Walking a nanobody across the face of a DUF2442 domain protein

The target is a DUF2442 domain-containing protein from Chryseobacterium, and the sequence shown may be one domain of it. The binder is a nanobody, a single antibody domain that usually grips its target through three loops, CDR1, CDR2 and CDR3. Residues are numbered sequentially along each chain as shown. Structures and outcomes alike are computed: a model scored predicted interfaces, and nothing here was measured.

Target: MKSFDIKEIIGNKGKIVFDDLSTIDISLGIENNIDNLKEDLLQVELVNGNLLDVGWNPSFDIEGYFNVCVIKDYDWMGPFYLKKCNQWNDLNELIKEAIKFNLEK
Starting binder: QVQLQESGGGLVQAGGSLRLSCAASGSTSSIKIWGWYRQAPGKQREFVAISFGHFIKPAGSVKGRFTISRDNAKNTVYLQMNSLEPEDTAVYYCNVQTTSGEYWGQGTQVTVSA

Predicted starting complex, target first:
């Protein structure tokens, strides 16, 4: 897999607000993408009004990690969903899981 | 710690415009969400607009009339209010959410006369 297919993953379950994630060549691995790994990678307004937010924290730090979160009622301090990972395959699965969690509550 | 200072409120005739500003100081790099809220006398505080990364959303009651924007270099969020109506009369509050907590400004009065 060379890049994420964010449009396919999201489908009709949300409106993509910002997507740098689909532009990354994930075949190069984390180390060779570090200059692209920032705190704002994907933002989606989900169909129920919640926000999906994906980023790498700390930005540009090889010891960082992906945060995948869903924000309900604009409450960043108490996210509806929050999981972390540091591998591309895991990130793909967490994004799908977060959307499913948001739809099923 | 974040400190917020609102400005730009005042008295304006219906149909007029105002631009509110909210300048943040302190640990501003930790700010994740900027918001505007308002409270009219005897009413509950209500959501007006937010800015979160690239996501911007006005409340339905002000959509098309109010626009939230940011100047990250100045650590400032703005609320451009057009086509003002008497029902928009309220104290407008700036709000931020950071990695360490939520902070509120003191508010700025907006009064719209018929």
């Amino acid at each position: 897999m060379k890049s994420f297919d964010i449009k396919e993953i999201i489908g009709n379950k949300g409106k993509i607000v910002f997507d740098d994630l689909s532009t990354i060549d994930i075949s190069l691995g984390i180390e060779n993408n570090i200059d692209n790994l920032k705190e704002d990678l994907l933002q989606v307004e989900l169909v129920n009004g919640n926000l999906l937010d994906v980023g790498w924290n700390p930005s540009f730090d090889i010891e960082g990690y992906f945060n995948v979160c869903v924000i309900k009622d604009y409450d960043w301090m108490g996210p509806f969903y929050l999981k972390k990972c540091n591998q591309w395959n895991d990130l793909n699965e967490l994004i799908k899981e977060a959307i499913k969690f948001n739809l099923e509550k | 710690q974040v400190q917020l200072q609102e400005s730009g409120g005042g008295l304006v005739q219906a149909g007029g415009s105002l631009r509110l500003s909210c300048a943040a100081s302190g640990s501003t790099s930790s700010i994740k969400i900027w918001g505007w809220y308002r409270q009219a006398p005897g009413k509950q505080r209500e959501f007006v607009a937010i800015s979160f990364g690239h996501f911007i959303k006005p409340a339905g009651s002000v959509k098309g009339r109010f626009t939230i924007s940011r100047d990250n270099a100045k650590n400032t969020v703005y609320l451009q209010m057009n086509s003002l109506e008497p029902e928009d009369t309220a104290v407008y509050y700036c709000n931020v959410q950071t990695t360490s907590g939520e902070y509120w400004g003191q508010g700025t009065q907006v009064t719209v006369s018929a």

In its predicted pose, the starting nanobody lay across a patch of target strands and the loops beside them. From CDR1, the binder's Lys32 formed a salt bridge with the target's Glu39 and lay against Trp76, which Ile33 also touched. CDR2 supplied the middle of the interface. There Phe52 and Phe55 covered a largely greasy strand surface, His54 sat near Phe18 and Asp40, and Lys57 paired with Glu45. Ile50, and Phe47 from the framework, leaned on Tyr74. From CDR3, the side chain of Gln97 hydrogen-bonded to the backbone of Tyr74 and Trp76.

Trial 1 put aspartate in place of His54. The histidine had rested against the target's Phe18 and Asp40, and its backbone hydrogen-bonded to Gln43. The aspartate variant was predicted to bind the target far worse. The model gave no pose it trusted, so new contacts can't be read. A likely cost is a negative charge arriving close to the target's own Asp40.

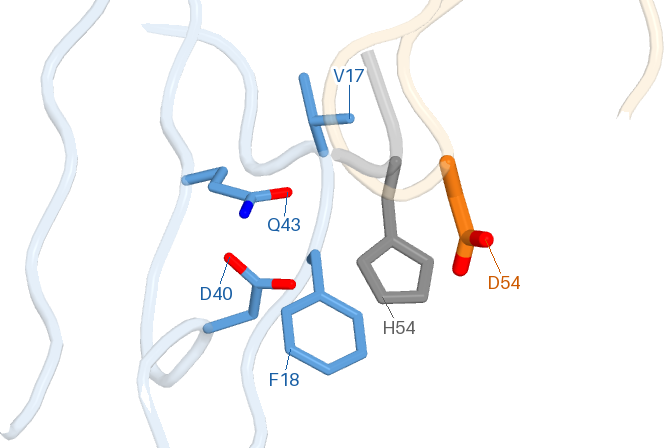
Aspartate in place of His54, with the old side chain gray, the new one orange and the target's Val17, Phe18, Asp40 and Gln43 blue. Dashes in these pictures mark polar contacts in a single prediction; the description keeps to bonds found in a majority of the models.

Trial 2 put histidine in place of Phe52. The phenylalanine lay in the middle of the interface, against the target's Leu51, Asp53, Ile71 and Trp76, with a backbone hydrogen bond to Gln43. If this swap is made, the model expects the binder to bind the target worse. Again the pose was too uncertain to interpret. Histidine is more polar than phenylalanine, which probably suits Leu51 and Ile71 less well.

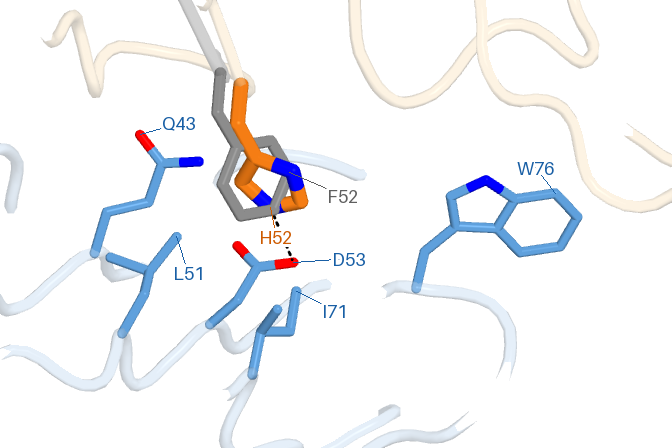
Histidine in place of Phe52, beside the target's Gln43, Leu51, Asp53, Ile71 and Trp76.

Trial 3 stayed at that position, with tyrosine in place of Phe52 and the same starting contacts at stake. I'd call this swap a loser for binding the target, by the model's prediction. Tyrosine kept its touch on Leu51, Asp53 and Trp76 and gained a hydrogen bond to Asp53, but the contact with Ile71 and the backbone bond to Gln43 were gone. The added hydroxyl probably cost more in this greasy spot than its new bond repaid.

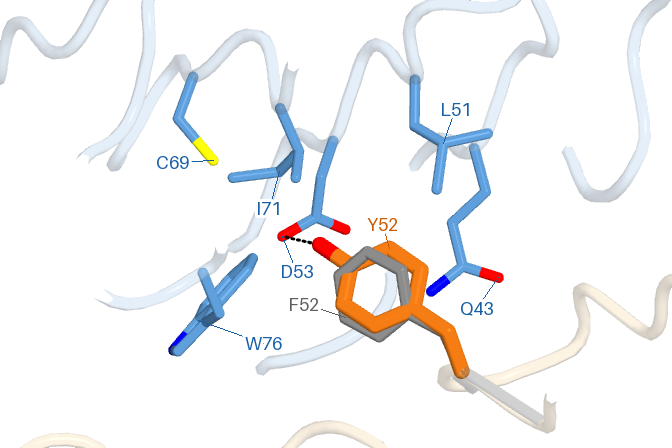
Tyrosine in place of Phe52, with the target's Gln43, Leu51, Asp53, Cys69, Ile71 and Trp76.

Trial 4 made four swaps: isoleucine in place of Lys32, methionine in place of Ile50, alanine in place of His54 and tyrosine in place of Thr98. Lys32 held the salt bridge to Glu39, Ile50 touched Tyr74, His54 had the contacts already described, and Thr98 only grazed Trp76 and Met77. All four swaps on the binder: predicted binding far down vs. the running best. No reliable pose came back. Losing the positive charge opposite Glu39 may have hurt, but the trial cannot separate the four.

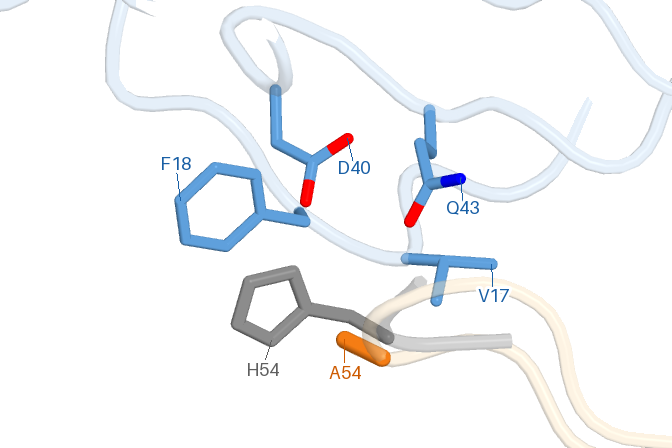
Alanine in place of His54, laid onto the earlier design's pose, near the target's Val17, Phe18, Asp40 and Gln43.

Trial 5 combined histidine in place of Phe52, arginine in place of His54, tyrosine in place of Phe55 and aspartate in place of Thr99. Phe55 had covered the target's Val17, Glu45, Leu51 and Tyr74, while Thr99 had only a light touch on Met77. The variant's affinity probably sinks far below the running best. The pose was again untrustworthy. Histidine at 52 had already looked harmful alone; what the other three added is unknown.

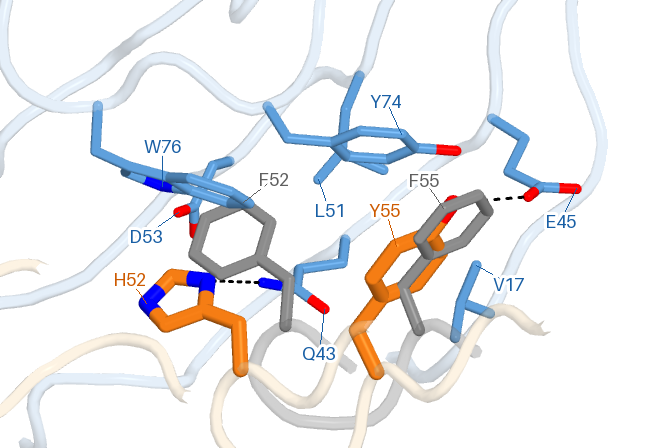
Tyrosine in place of Phe55 and histidine in place of Phe52, near the target's Val17, Gln43, Glu45, Leu51, Asp53, Tyr74 and Trp76.

Trial 6 put methionine in place of Ile33, the CDR1 residue resting on the target's Trp76. The methionine variant was predicted to bind the target far better, and it became the running best. Met33 now touched Ile71 and Tyr74 instead. Elsewhere, Phe55 reached Gln43 and Val44, and Gln97 added a hydrogen bond to the backbone of Met77, while Phe52 gave up its backbone bond to Gln43 and its contact with Leu51. Methionine's longer, flexible, greasy side chain probably fits this patch better than isoleucine's.

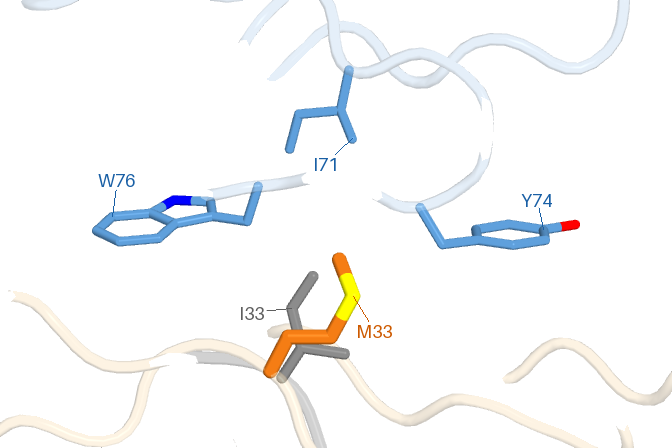
Methionine in place of Ile33, with the target's Ile71, Tyr74 and Trp76.

Trial 7 returned to aspartate in place of His54, now with Met33 present. In this running best, His54 still met Phe18 and Asp40, and both its backbone and its side chain hydrogen-bonded to Gln43. If this swap is made, the binder is expected to bind the target far worse. There was no dependable pose to examine. The nearness of Asp40 remains a plausible reason, joined by the loss of histidine's bonds to Gln43.

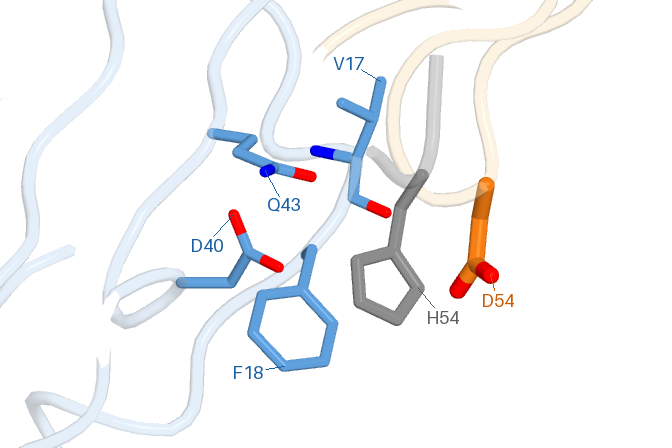
Aspartate in place of His54 in the Met33 design, near the target's Val17, Phe18, Asp40 and Gln43.

Trial 8 made four swaps: methionine in place of Phe52, asparagine in place of His54, methionine in place of Gln97 and arginine in place of Glu102. Phe52 now touched Asp53, Ile71 and Trp76; Gln97 bonded to the backbone of Tyr74, Trp76 and Met77; Glu102 just brushed Met77. I'd call the group a clear loser for binding the target, with affinity predicted far lower. The model settled on no credible pose. Methionine cannot make the hydrogen bonds glutamine made, which may be part of the cost, but no single swap can be blamed.

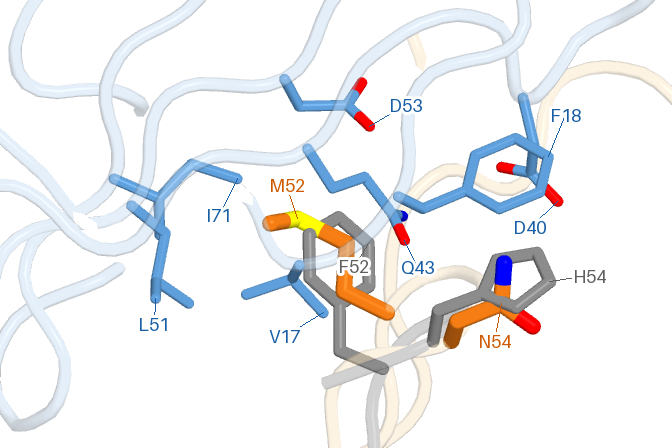
Methionine in place of Phe52 and asparagine in place of His54, near the target's Val17, Phe18, Asp40, Gln43, Leu51, Asp53 and Ile71.

Trial 9 put arginine in place of Lys32, which paired with the target's Glu39 and lay on Trp76. Arginine in place of Lys32 on the binder: predicted binding flat vs. the running best, which kept its lysine. Arginine made the same salt bridge and the same contact with Trp76. Both side chains are long and positively charged, which probably explains the tie.

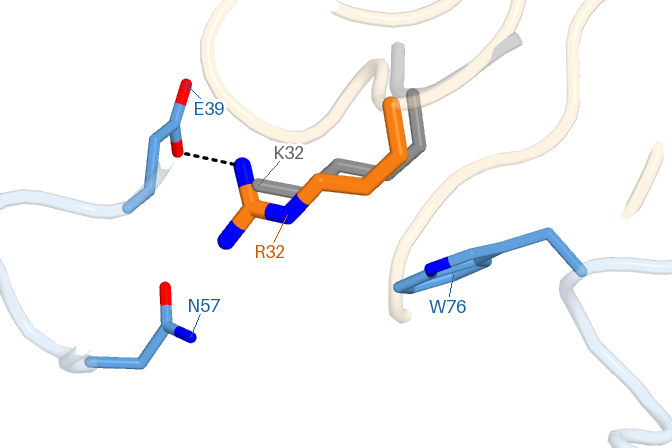
Arginine in place of Lys32, with the target's Glu39, Asn57 and Trp76.

Trial 10 tested histidine in place of Phe52 in the Met33 design, where the phenylalanine touched Asp53, Ile71 and Trp76. The variant's affinity probably sinks below the running best. This time the pose was readable. Histidine hydrogen-bonded to Asp53 and stayed against Trp76, but it lost Ile71, and Phe47 lost Tyr74. As with tyrosine, a new polar bond to Asp53 apparently did not make up for a less greasy ring.

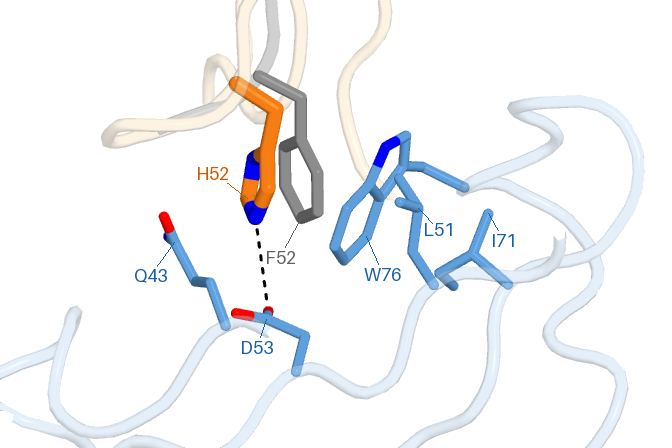
Histidine in place of Phe52 in the Met33 design, near the target's Gln43, Leu51, Asp53, Ile71 and Trp76.

Trial 11 changed CDR3 in three places: phenylalanine in place of Gln97, valine in place of Thr99 and isoleucine in place of Gly101. Gln97 held its bonds to the target's backbone, while Thr99 and Gly101 made only faint contact, with Trp76 and Met77 respectively. The triple variant was predicted to bind the target far worse. Its pose could not be trusted. Phenylalanine's side chain cannot hydrogen-bond as glutamine's does, a possible reason, though the three swaps were never separated.

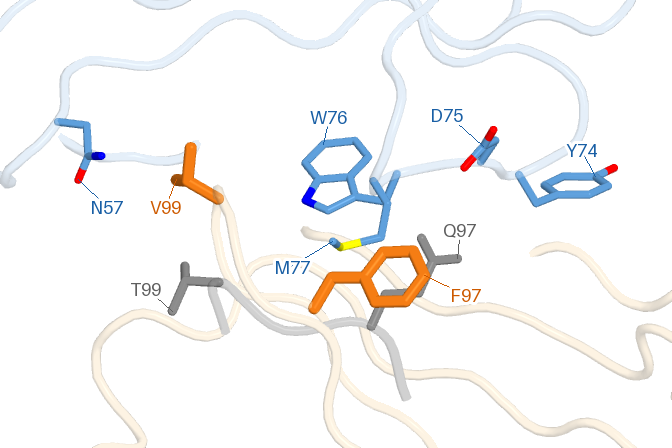
Phenylalanine in place of Gln97 and valine in place of Thr99, near the target's Asn57, Tyr74, Asp75, Trp76 and Met77.

Trial 12 put methionine in place of Gly101, which lightly met the target's Met77. If this swap is made, the binder is expected to bind the target far worse. Met101 itself made no more contact than glycine had. The changes were elsewhere: Lys32 lost its salt bridge with Glu39, and Phe55 lost Gln43 and Val44, although Met33 gained Trp76 and Phe52 gained Leu51. The lost charge pairing may account for some of the drop.

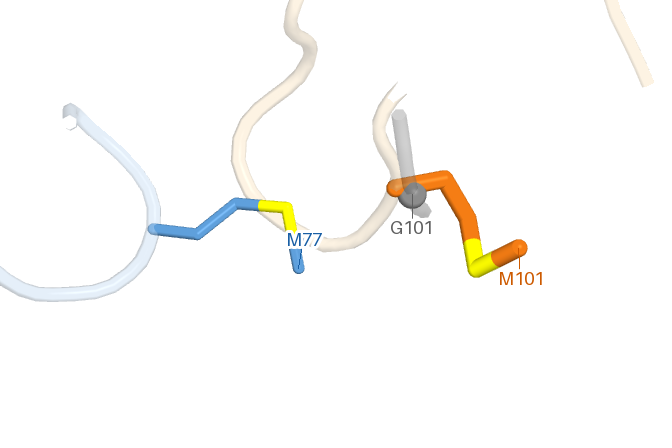
Methionine in place of Gly101, with the target's Met77.

Trial 13 combined arginine in place of Lys32, isoleucine in place of Met33, tyrosine in place of His54 and glutamate in place of Ile56. Met33 touched Ile71 and Tyr74, His54 had its usual neighbors, and Ile56 had no steady contact. I'd call the group a loser for binding the target, as the model predicts it. Arg32 paired with Glu39, Asp40 and Asp53, and Tyr54 kept most of histidine's contacts, but Ile33 fell back to Trp76 and Gln97 lost its contact with Trp76 and Met77. Undoing the methionine at 33 is a reasonable suspect, not a proven one.

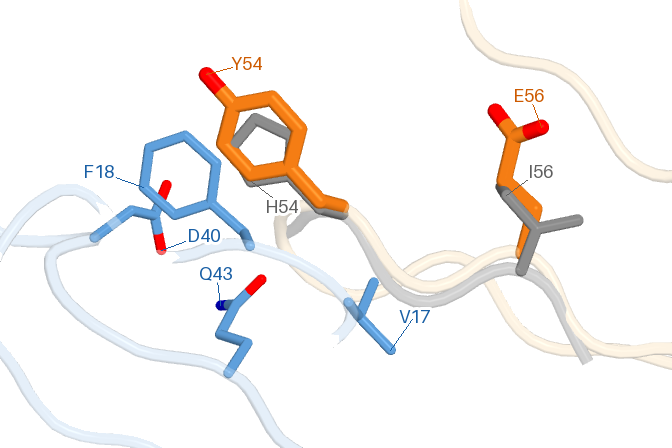
Tyrosine in place of His54 and glutamate in place of Ile56, near the target's Val17, Phe18, Asp40 and Gln43.

Trial 14 put isoleucine in place of Met33, tyrosine in place of Phe55 and glutamate in place of Thr99. Phe55 covered Val17, Gln43, Val44, Glu45 and Leu51; Thr99 just reached Trp76. The three swaps on the binder: predicted binding down vs. the running best. Tyr55 gained a hydrogen bond to Glu45 and touched Tyr74 but lost Gln43 and Val44. Glu99 settled on Trp76, and Lys32 traded Glu39 for Asp40 and Asp53. The return to isoleucine fits the drop, but the swaps cannot be told apart.

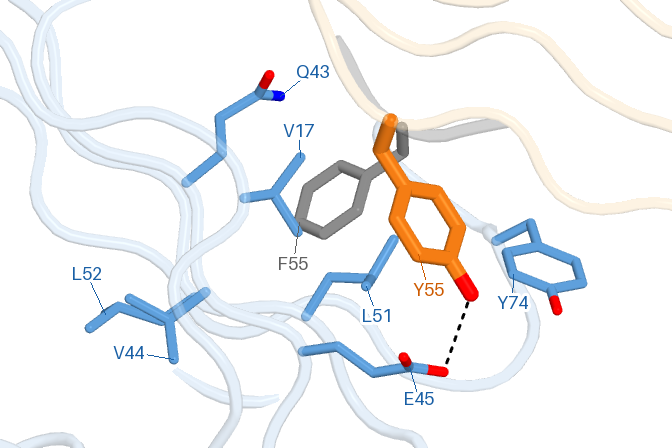
Tyrosine in place of Phe55, with the target's Val17, Gln43, Val44, Glu45, Leu51, Leu52 and Tyr74.

Trial 15 made four swaps: arginine in place of Lys32, methionine in place of Phe55, serine in place of Thr98 and phenylalanine in place of Ser100. Lys32 and Phe55 had the contacts just described, Thr98 grazed Trp76 and Met77, and Ser100 had no steady contact. The variant's affinity probably rises above the running best, and all four swaps were carried forward. Arg32 paired with Glu39, Asp40 and Asp53. Met55 kept Val17, Gln43, Val44 and Leu51, and Phe52 regained Leu51 and its backbone bond to Gln43. Arginine alone had been level, so the gain probably needed something more, but which swap supplied it is unresolved.

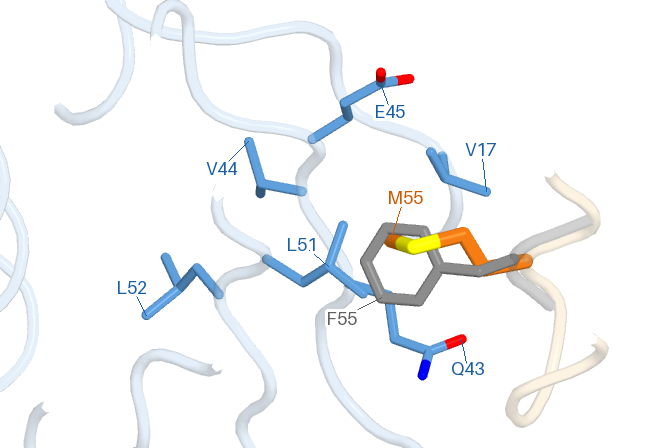
Methionine in place of Phe55, with the target's Val17, Gln43, Val44, Glu45, Leu51 and Leu52.

Trial 16 tried aspartate in place of His54 in this newer design, where the histidine still touched Phe18 and Asp40 and bonded to Gln43 through its backbone. The aspartate variant was predicted to bind the target worse. Asp54 now sat against Val17, joined to it backbone to backbone. Phe52 reached Val17 but lost Ile71 and its backbone bond to Gln43, and Met33 also lost Ile71. Those losses around Ile71 may outweigh the new link.

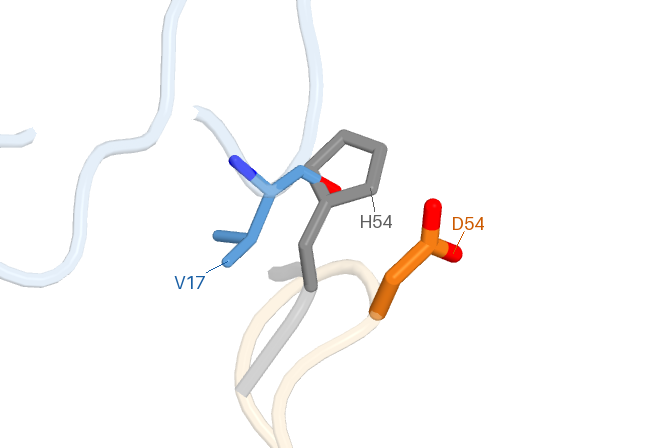
Aspartate in place of His54, with the old binder laid onto the new pose, beside the target's Val17.

Trial 17 combined threonine in place of Ser29, aspartate in place of His54 and methionine in place of Gly101. Ser29 had no steady contact, His54 was as in the previous trial, and Gly101 grazed Met77. If these three swaps are made, the model expects the binder to bind the target better, and the trio joined the running best. Asp54 again bonded to Val17 through its backbone, Thr29 brushed Glu39, and the side chain of Ser30 hydrogen-bonded to Glu39. Arg32 kept its salt bridge there and added a bond to Glu39's backbone. The contacts do not explain why aspartate and methionine, each unfavorable alone in earlier designs, did well in this company.

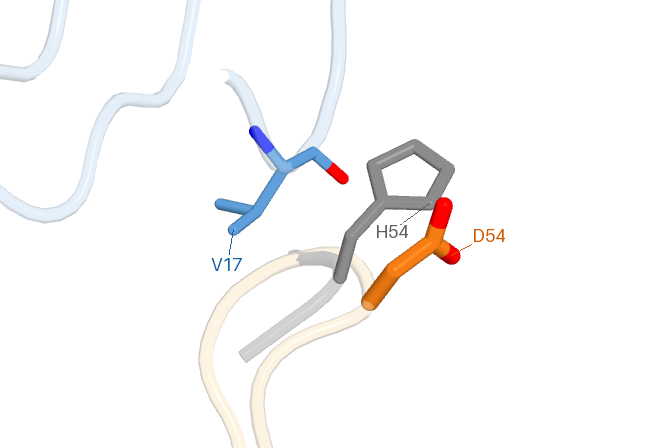
Aspartate in place of His54 within the three-swap variant, with the old binder laid onto the new pose, beside the target's Val17.

Trial 18 put leucine in place of Phe52, which now touched the target's Val17, Gln43, Leu51, Asp53 and Trp76. I'd call this swap a clear loser for binding the target, with affinity predicted far lower. No trustworthy pose emerged. Leucine is greasy but smaller and not aromatic, so it probably fills the space less well and gives up the ring that met Trp76.

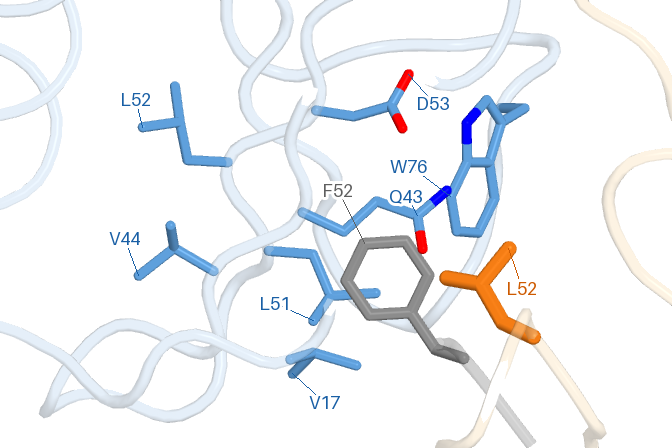
Leucine in place of Phe52, near the target's Val17, Gln43, Val44, Leu51, Leu52, Asp53 and Trp76.

The overall best was therefore the design from trial 17, predicted to bind far better than the start. It carries Thr29, Arg32, Met33, Asp54, Met55, Ser98, Phe100 and Met101.

Final binder: QVQLQESGGGLVQAGGSLRLSCAASGSTTSIRMWGWYRQAPGKQREFVAISFGDMIKPAGSVKGRFTISRDNAKNTVYLQMNSLEPEDTAVYYCNVQSTFMEYWGQGTQVTVSA

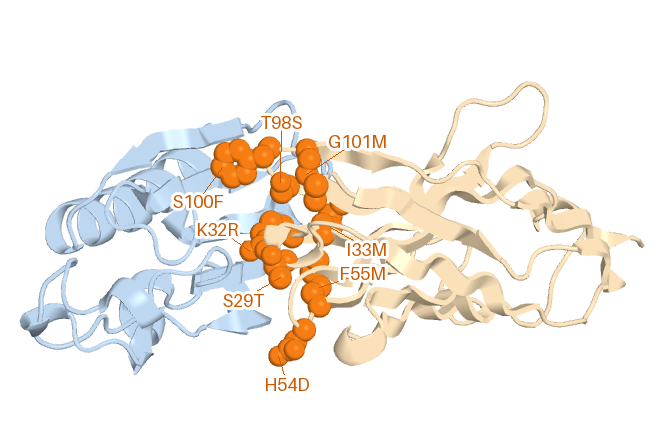
The whole final complex, with the target pale blue, the binder pale orange and the side chains that differ from the start shown as orange spheres.

What does this target want from a binder? The predictions favor a large, greasy aromatic ring at position 52, over Leu51 and Trp76. Histidine, tyrosine and leucine each fell short there when tried alone, so both added polarity and lost ring seem worth avoiding. Position 33 favors methionine: it helped greatly alone, and both groups that reverted it to isoleucine fell. Position 32 favors a long, positive side chain facing Glu39, with lysine and arginine about equal.

Other lessons carry more doubt. Position 55 seems to want a greasy side chain over Val17 and Leu51: methionine came in with a group that gained, tyrosine with groups that lost. Gln97 is probably best kept for its bonds to the backbone of Tyr74 and Trp76, though its replacements were never tested alone. Lys57, paired with Glu45, was never changed, but its charge suits that neighbor. Positions 54 and 101 depend on their surroundings. Aspartate at 54 lost in three designs when swapped alone, and methionine at 101 lost in one, yet both sit in the best design. The predictions favor testing such swaps again as the rest of the interface changes, and avoiding them as single changes in the earlier designs.